# Nanobody replacements against a DUF6881 domain-containing protein

Target, a DUF6881 domain-containing protein from Pseudomonadota (possibly one domain of it): MEYIDVEWLHQDSNEPVRLVSELDHRRYEIRKLEFFSGGKVGFASQDRNSPGTELGNAEVPSLTEINESLEFNGISISSQTFEILWAAHAVPAA

Starting nanobody: QVKLEESGGGSVQAGGSLRLSCAASGHTDSVYYMGWFRQVPGKEREGVARINTTGSTTWYADSVRDRFTISQDNAKNTVYLQMNSLKLEDTAIYYCTLSKGPPGFLSPGNDVWGQGTQVTVSS

Backbone model:
């Protein structure tokens, strides 16, 4: 598993400003968090997701390719860091 | 709102060439890349080539590197895939796509896909 944390620099309040993803060995997302400028956080997994957030359906490029764009600033994170973020933001449907 | 139309597919003998085109229409203001995926029935869709909106950065799958070339027109609304030295394993349905961000990264509702165009390579 690989874990990435990607900042997305833009001025569109309808798009996330930070995306945090768990990638399988083929670099497909299996869990994801989307952070919006207004403080809203979306989540998605294979079993459940908040409204408006879904797992991607294609191989995610390397961080090297993602970071070639000035709009994106991504890093690798640990599984422990991801699990802390996931536990804090991926709540059961209320 | 955004619509993609692919063309240029067809049948060709191995070693031949084809050129695919994909034209975008509608609201394309926030396009990060346009590109091509392909799918053989019963297999997962795989990335083939992509080009960012500036046209300065391209990516190719290893299986097509040095045989395929992606390019775009001056208006950045149409991308082309020049496919040379075609092999039997290049037979697939080819899909054009565009998105506001890297493939597989944003929610799928941000991705636009064409209907696909068949490429068949025979010996």
């Amino acid at each position: 598993m690989e874990y990435i944390d990607v900042e997305w620099l833009h001025q569109d309040s309808n798009e996330p400003v930070r995306l945090v993803s768990e990638l399988d060995h083929r670099r497909y997302e299996i869990r994801k968090l989307e952070f919006f400028s207004g403080g809203k956080v979306g989540f998605a997994s294979q079993d459940r997701n908040s409204p408006g957030t879904e797992l991607g359906n294609a191989e995610v490029p390397s961080l090297t390719e993602i970071n070639e764009s000035l709009e994106f600033n991504g890093i690798s994170i640990s599984s422990q860091t991801f699990e802390i973020l996931w536990a804090a933001h991926a709540v059961p449907a209320a | 709102q955004v619509k993609l139309e692919e063309s240029g597919g067809g049948s060709v003998q191995a070693g031949g060439s084809l050129r695919l085109s994909c034209a975008a229409s509608g609201h394309t203001d926030s396009v990060y890349y346009m590109g091509w995926f392909r799918q053989v029935p019963g297999k997962e869709r795989e990335g083939v080539a992509r080009i960012n909106t500036t046209g300065s950065t391209t990516w190719y799958a290893d299986s097509v590197r040095d045989r395929f070339t992606i390019s775009q027109d001056n208006a950045k609304n149409t991308v082309y895939l020049q496919m040379n030295s075609l092999k039997l394993e290049d037979t697939a349905i080819y899909y054009c796509t565009l998105s506001k961000g890297p493939p597989g990264f944003l929610s799928p509702g941000n991705d636009v896909w064409g209907q696909g165009t068949q490429v068949t390579v025979s010996s």

The site comprised a hydrophobic patch of target Ile4, Val6, Trp8, Leu19, Pro61, Ile66 and Phe72, bordered by the acidic Glu15, Glu34 and Glu65. The binder's CDR3 covered the patch with Pro102, Pro103, Phe105 and Leu106. Binder Lys100 formed a salt bridge with target Glu15, and Arg50 in CDR2 formed another with target Glu65.

All structures and effects on binding described here were computed by a model, and none was measured at the bench. Numbering is sequential along each chain and follows no antibody scheme. Each mutant was made from and compared with the current lead, the best design up to that point.

## CDR3 and the target's strands

Mutant 1 combined L106F and D111N and ranked far lower than the starting design. Binder Leu106 had rested against target Trp8 and Leu19, while binder Asp111 only grazed target Asn57. The mutant could not be placed reliably on the target. A rigid phenyl ring may have been too bulky for the leucine's space, but neither replacement was tested alone.

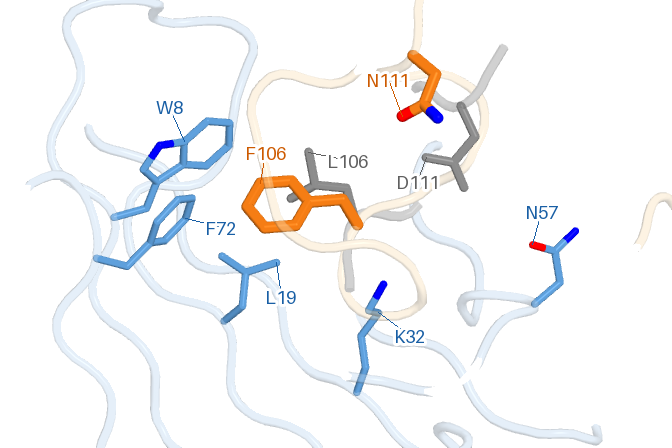
L106F and D111N near target Trp8, Leu19 and Asn57, with old side chains gray, new ones orange and target residues blue. Throughout, dashed lines are the polar contacts of just the one model drawn; the text follows the consensus of the predictions, so the two can differ.

With K100R, G104S, N110D and D111Y, mutant 2 also ranked far lower and gave no dependable complex. Binder Gly104 had lain lightly along target residues 56 to 60, where a side chain might not fit. The aspartate at binder position 110 could also have repelled nearby target Glu15. The four effects could not be separated.

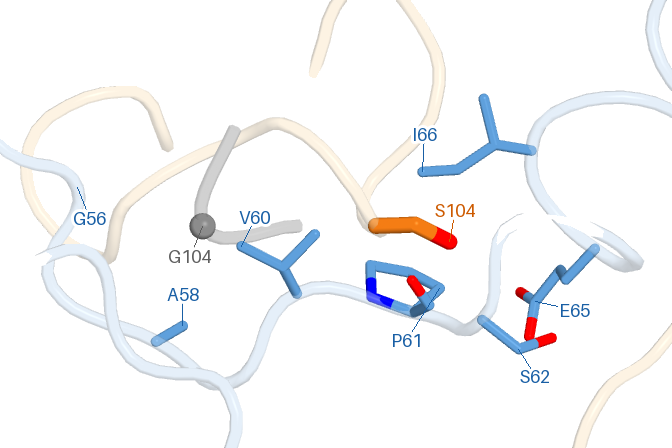
G104S laid onto the earlier design's pose, near target Gly56, Ala58 and Val60.

## CDR2 and the target's helix

Mutant 3, W59H, ranked higher and became the current lead. Binder Trp59 had leaned on target Glu65. Histidine kept that contact and added a hydrogen bond to target Glu68, suggesting that a smaller, more polar ring suited this acidic helix.

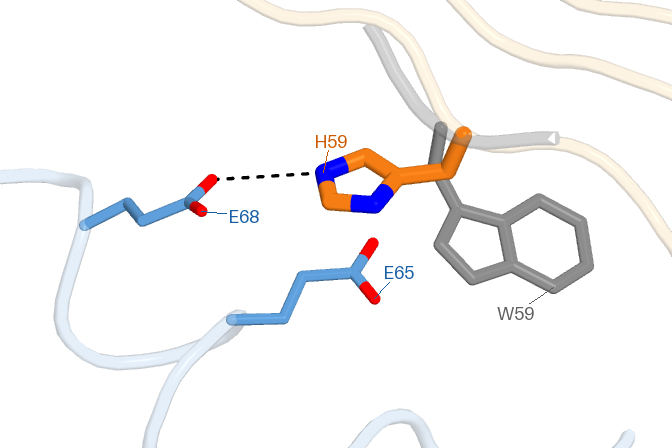
W59H beside target Glu65 and Glu68.

R50V alone sent mutant 4 far lower in the ranking. It removed the salt bridge between binder Arg50 and target Glu65, and the binding geometry became uncertain. A short, branched valine apparently offered nothing in exchange, at least with the surrounding residues unchanged.

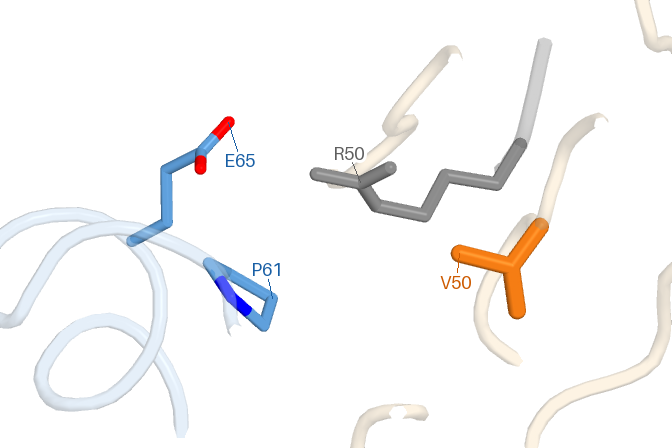
R50V near target Pro61 and Glu65.

Mutant 5 carried T57D and ranked far lower too. Binder Thr57 had sat against target Glu68, so the replacement probably brought two negative charges together. No trustworthy complex emerged to confirm this.

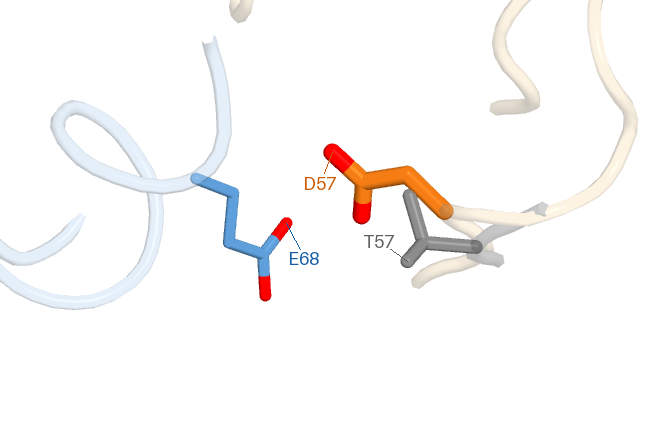
T57D laid onto the earlier design's pose, beside target Glu68.

## The CDR3 tip and its CDR2 neighbors

P102M with F105V put mutant 6 far below the current lead. Binder Pro102 had nestled among target Pro61, Ile66 and Phe72, while binder Phe105 covered target Val6, Leu19 and Phe72. The mutant had no well-defined placement. Losing proline may have loosened the loop, and valine may have been too short to fill the patch.

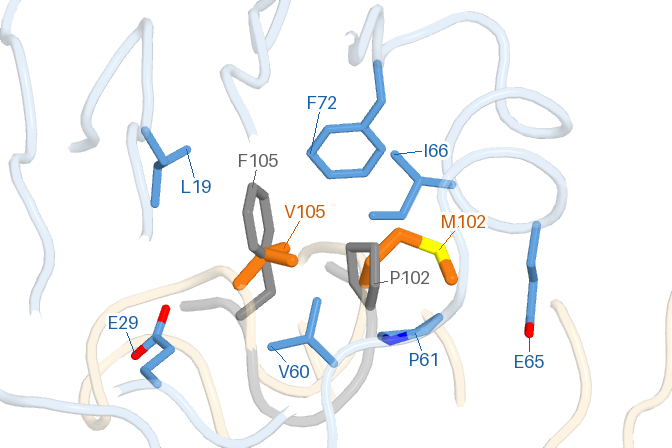
P102M and F105V among target Leu19, Pro61, Ile66 and Phe72.

Mutant 7, P103G and S107G, ranked far lower. Binder Pro103 had touched target Pro61, and binder Ser107 had hydrogen-bonded to target Glu34 and the backbone of target Glu54. The glycines removed those side chains and probably made CDR3 more flexible, which could explain why no convincing complex formed.

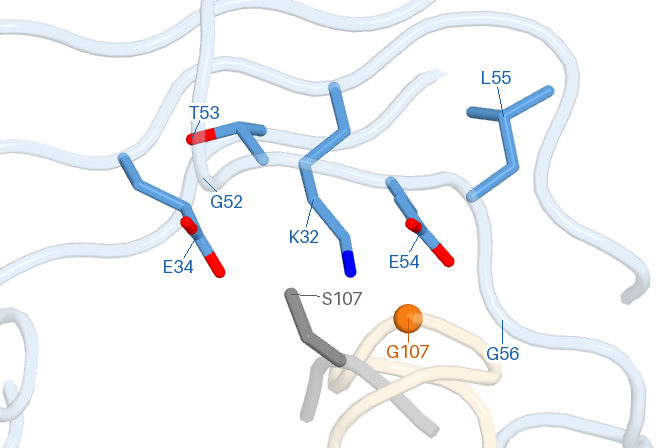
S107G near target Lys32, Glu34 and Glu54.

H59W, G104S, L106S and D111Y together ranked far lower as mutant 8. The set undid the binder's histidine replacement, again filled its glycine position, and put a small polar serine where its Leu106 had covered target Trp8 and Leu19. Any of these might have contributed, and the modelled arrangement was too uncertain to say more.

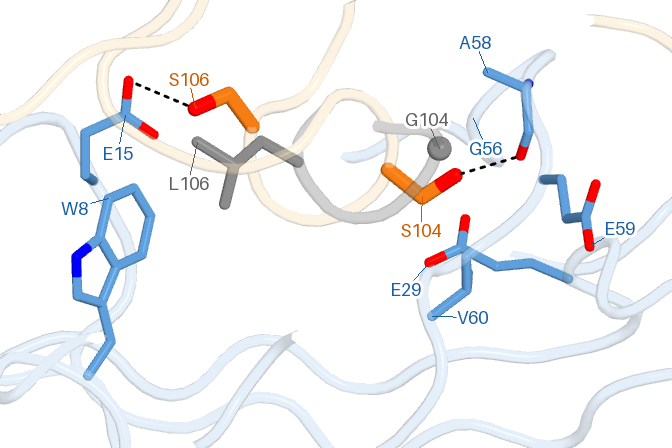
G104S and L106S near target Trp8, Gly56 and Val60.

Mutant 9 paired R50K with P103Y and fell far lower, again without a reliable placement. Lysine kept the positive charge but might not have met target Glu65 as arginine had. Tyrosine might have crowded target Pro61, where the binder's compact Pro103 had rested.

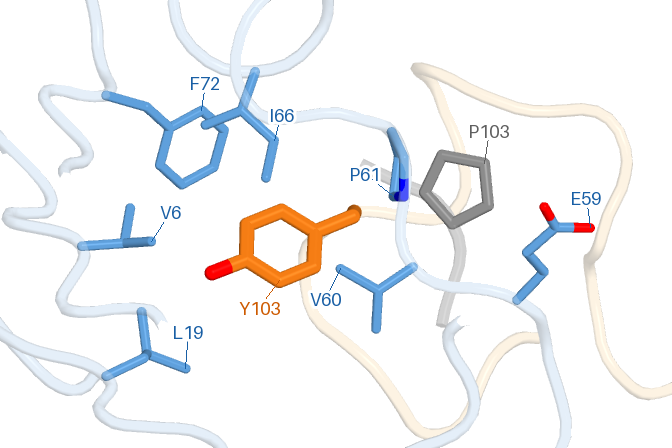
P103Y near target Val60, Pro61 and Ile66.

Mutant 10 paired F105L with N110Y and ranked higher, so both were carried forward. Binder Leu105 kept the contacts with target Val6 and Phe72 and the backbone hydrogen bond to target Lys32, though it lost target Leu19. Where binder Asn110 had only brushed target Glu15, tyrosine lay against it and formed a hydrogen bond. Binder Asn52 also gained a hydrogen bond to target Glu65. Tyrosine's longer reach was a plausible benefit, but it was not isolated.

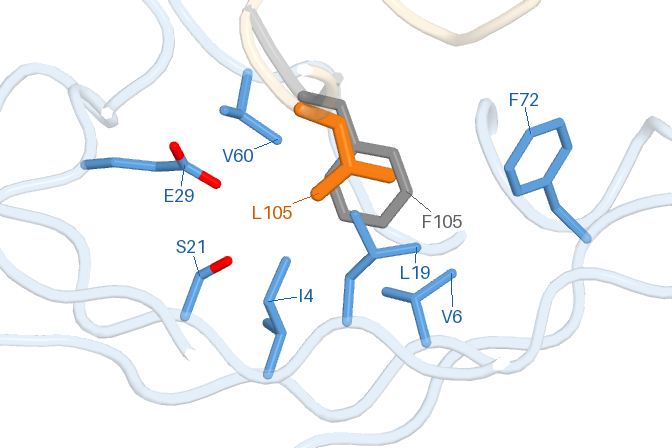
F105L among target Val6, Leu19 and Phe72.

## The acidic rim and the patch beside it

N52Q and K100R left mutant 11 lower than the current lead. Binder Arg100 preserved lysine's contact with target Trp8 and its salt bridge to target Glu15, while the hydrogen bond from binder position 52 moved from target Glu65 to Glu68. Binder Thr57 lost its hold on target Glu68, although binder Ser107 gained a hydrogen bond to target Glu34. The longer glutamine may have displaced the threonine from its partner.

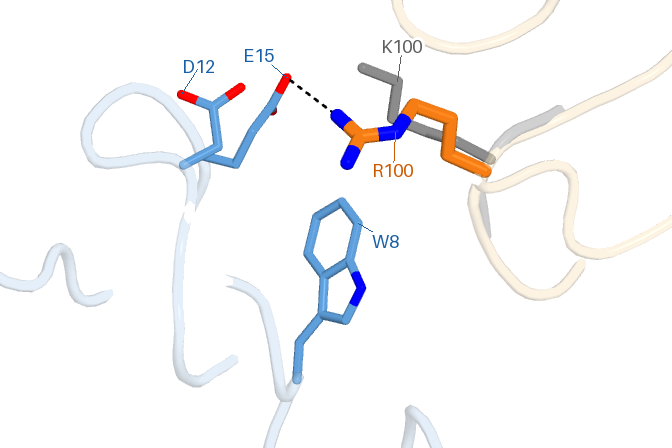
K100R beside target Trp8, Asp12 and Glu15.

Mutant 12, with R50L, K100R, P103I and D111Y, ranked higher and took over as the current lead. Binder Arg100 stayed on target Trp8 and formed salt bridges with both target Asp12 and Glu15. The binder's Leu50 and Ile103 made only glancing contacts and its Tyr111 none that persisted, so the salt bridge to target Glu65 was gone.

The nanobody also shifted. Its framework residues Arg45 and Gly47 gained backbone hydrogen bonds to target Asn57, and its Thr57 settled against target Glu65. Binder Tyr32 left target Ser69 and Phe72, and binder Glu44 lost its salt bridge to target Arg26. The new arrangement may explain why losing binder Arg50 was tolerated here, unlike in mutant 4, but no single replacement could be credited.

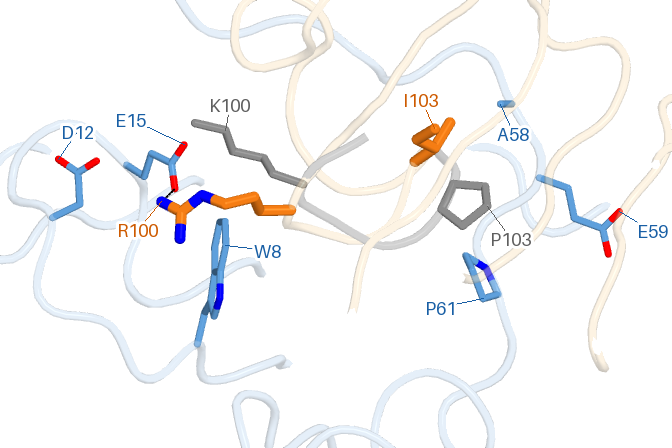
K100R and P103I near target Trp8, Asp12, Glu15 and Pro61.

For mutant 13, G101S and P102I gave a far lower rank. Binder Gly101 had skimmed target Trp8 and Phe72, and binder Pro102 had fitted against target Pro61, Ile66 and Phe72. No credible complex was predicted, perhaps because the glycine-proline pair set a turn that the new residues could not reproduce.

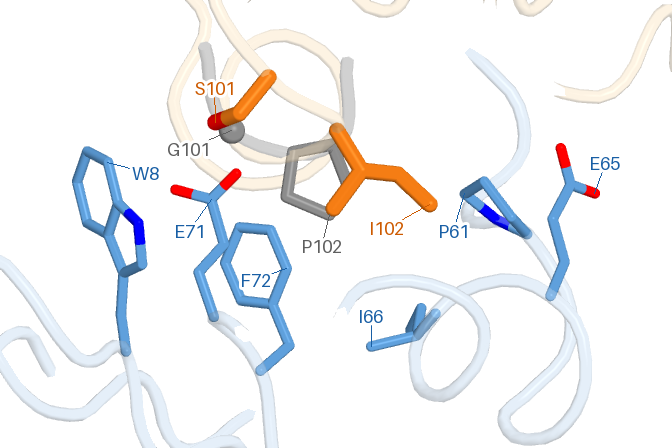
G101S and P102I near target Trp8, Pro61, Ile66 and Phe72.

## CDR1, CDR2 and CDR3 across the site

D29F and G55L lifted mutant 14 higher, making it the current lead. Binder position 29 had no lasting target contact before or after. Binder Leu55 reached target Glu68, which glycine had not, presumably lying along the glutamate's nonpolar stem. Binder Thr57 gained a hydrogen bond to target Glu65, and binder His59 traded its packing on that residue for a hydrogen bond to target Glu59. The contacts pointed toward CDR2, although G55L was not tested alone.

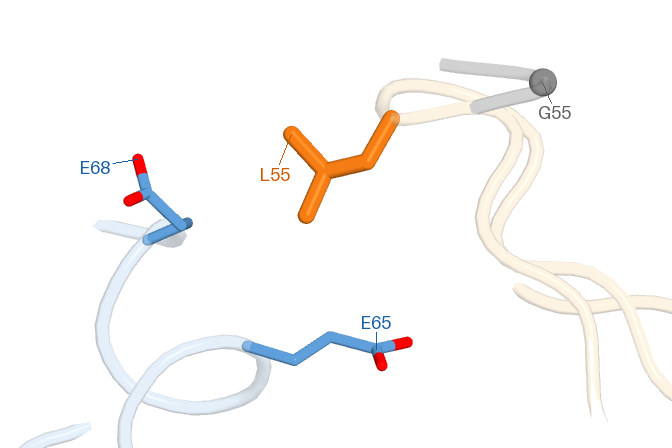
G55L near target Glu65 and Glu68, with the old binder laid onto the new pose.

Mutant 15, R100T and L105I, ranked far lower. Binder Arg100 had lain on target Trp8 with salt bridges to target Glu15 and Glu71, all of which threonine scarcely reached. Binder Ile105 kept leucine's contacts and added target Glu29. The binder's Tyr33 and Phe37 gained contacts, but its His59 lost target Glu59 and its Pro102 lost target Pro61. Losing the long, positive side chain seemed the likelier cause, though the replacements were not separated.

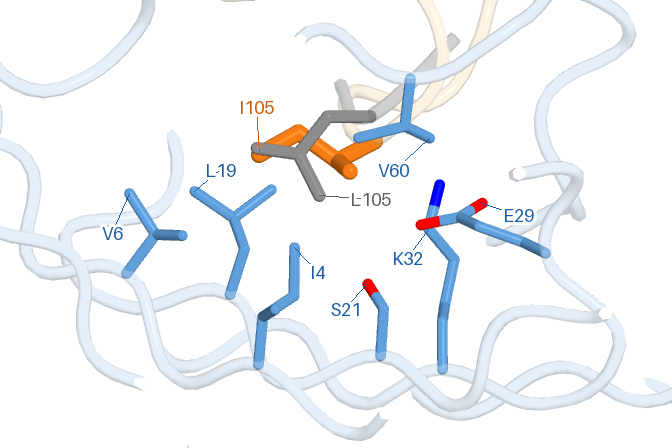
L105I among target Val6, Leu19, Glu29 and Val60.

Y33F, I103Y, L105I and L106A placed mutant 16 far lower as well, with no reliable complex. Alanine shortened the binder side chain that had covered target Trp8 and Pro16, and tyrosine added bulk near target Pro61. Either could have hurt, as could the isoleucine facing target Val6 and Leu19. Binder Tyr33 had made only faint contact with target Phe72.

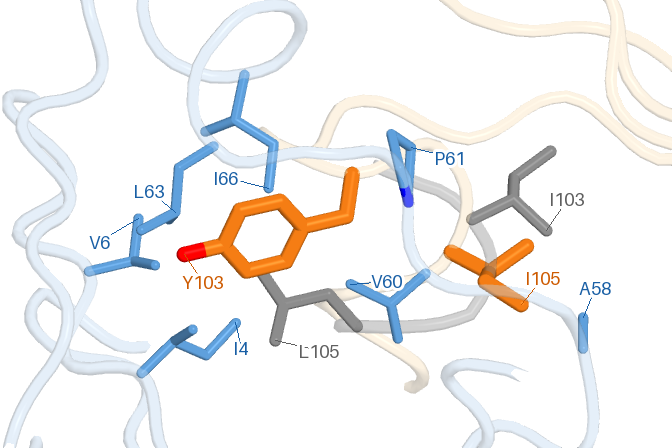
L105I and I103Y laid onto the earlier design's pose, near target Val6, Val60 and Pro61.

## The whole interface

Mutant 14 was the best design overall, ranking far higher than the start with a confidently predicted interface. It carried D29F, R50L, G55L, W59H, K100R, P103I, F105L, N110Y and D111Y.

Final nanobody: QVKLEESGGGSVQAGGSLRLSCAASGHTFSVYYMGWFRQVPGKEREGVALINTTLSTTHYADSVRDRFTISQDNAKNTVYLQMNSLKLEDTAIYYCTLSRGPIGLLSPGYYVWGQGTQVTVSS

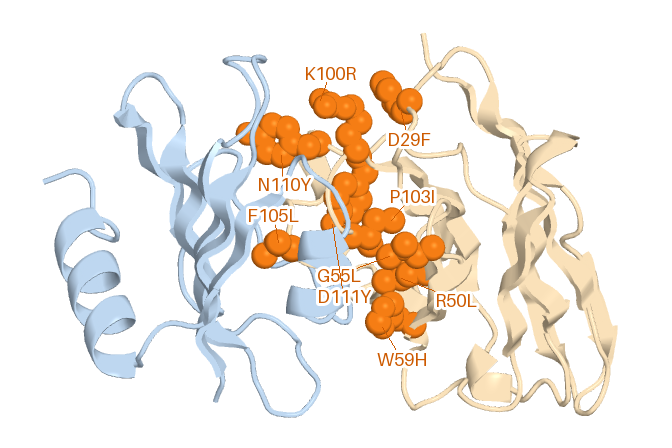
The final complex, with the target pale blue, the binder pale orange and side chains that differ from the start as orange spheres.

The predictions favored a CDR3 that covered the target's hydrophobic patch with proline at 102, leucine or phenylalanine at 105, and leucine at 106. Around that core, they favored a long, positive side chain at binder position 100 for target Trp8 and its acidic neighbors, with hydroxyl groups at binder Ser107 and Tyr110 facing target Glu34 and Glu15. In CDR2, the binder's Leu55, Thr57 and His59 met the acidic helix with packing and hydrogen bonds, while framework backbone held target Asn57.

The clearest things to avoid in the binder were aspartate at 57 and valine at 50, although leucine at 50 was accepted in a combination that shifted the pose. The predictions also disfavored mutants that replaced binder Gly101, Pro102, Gly104, Leu106 or Ser107, shortened position 100, or put tyrosine at 103. Those replacements always came with others, so each remained a tentative warning.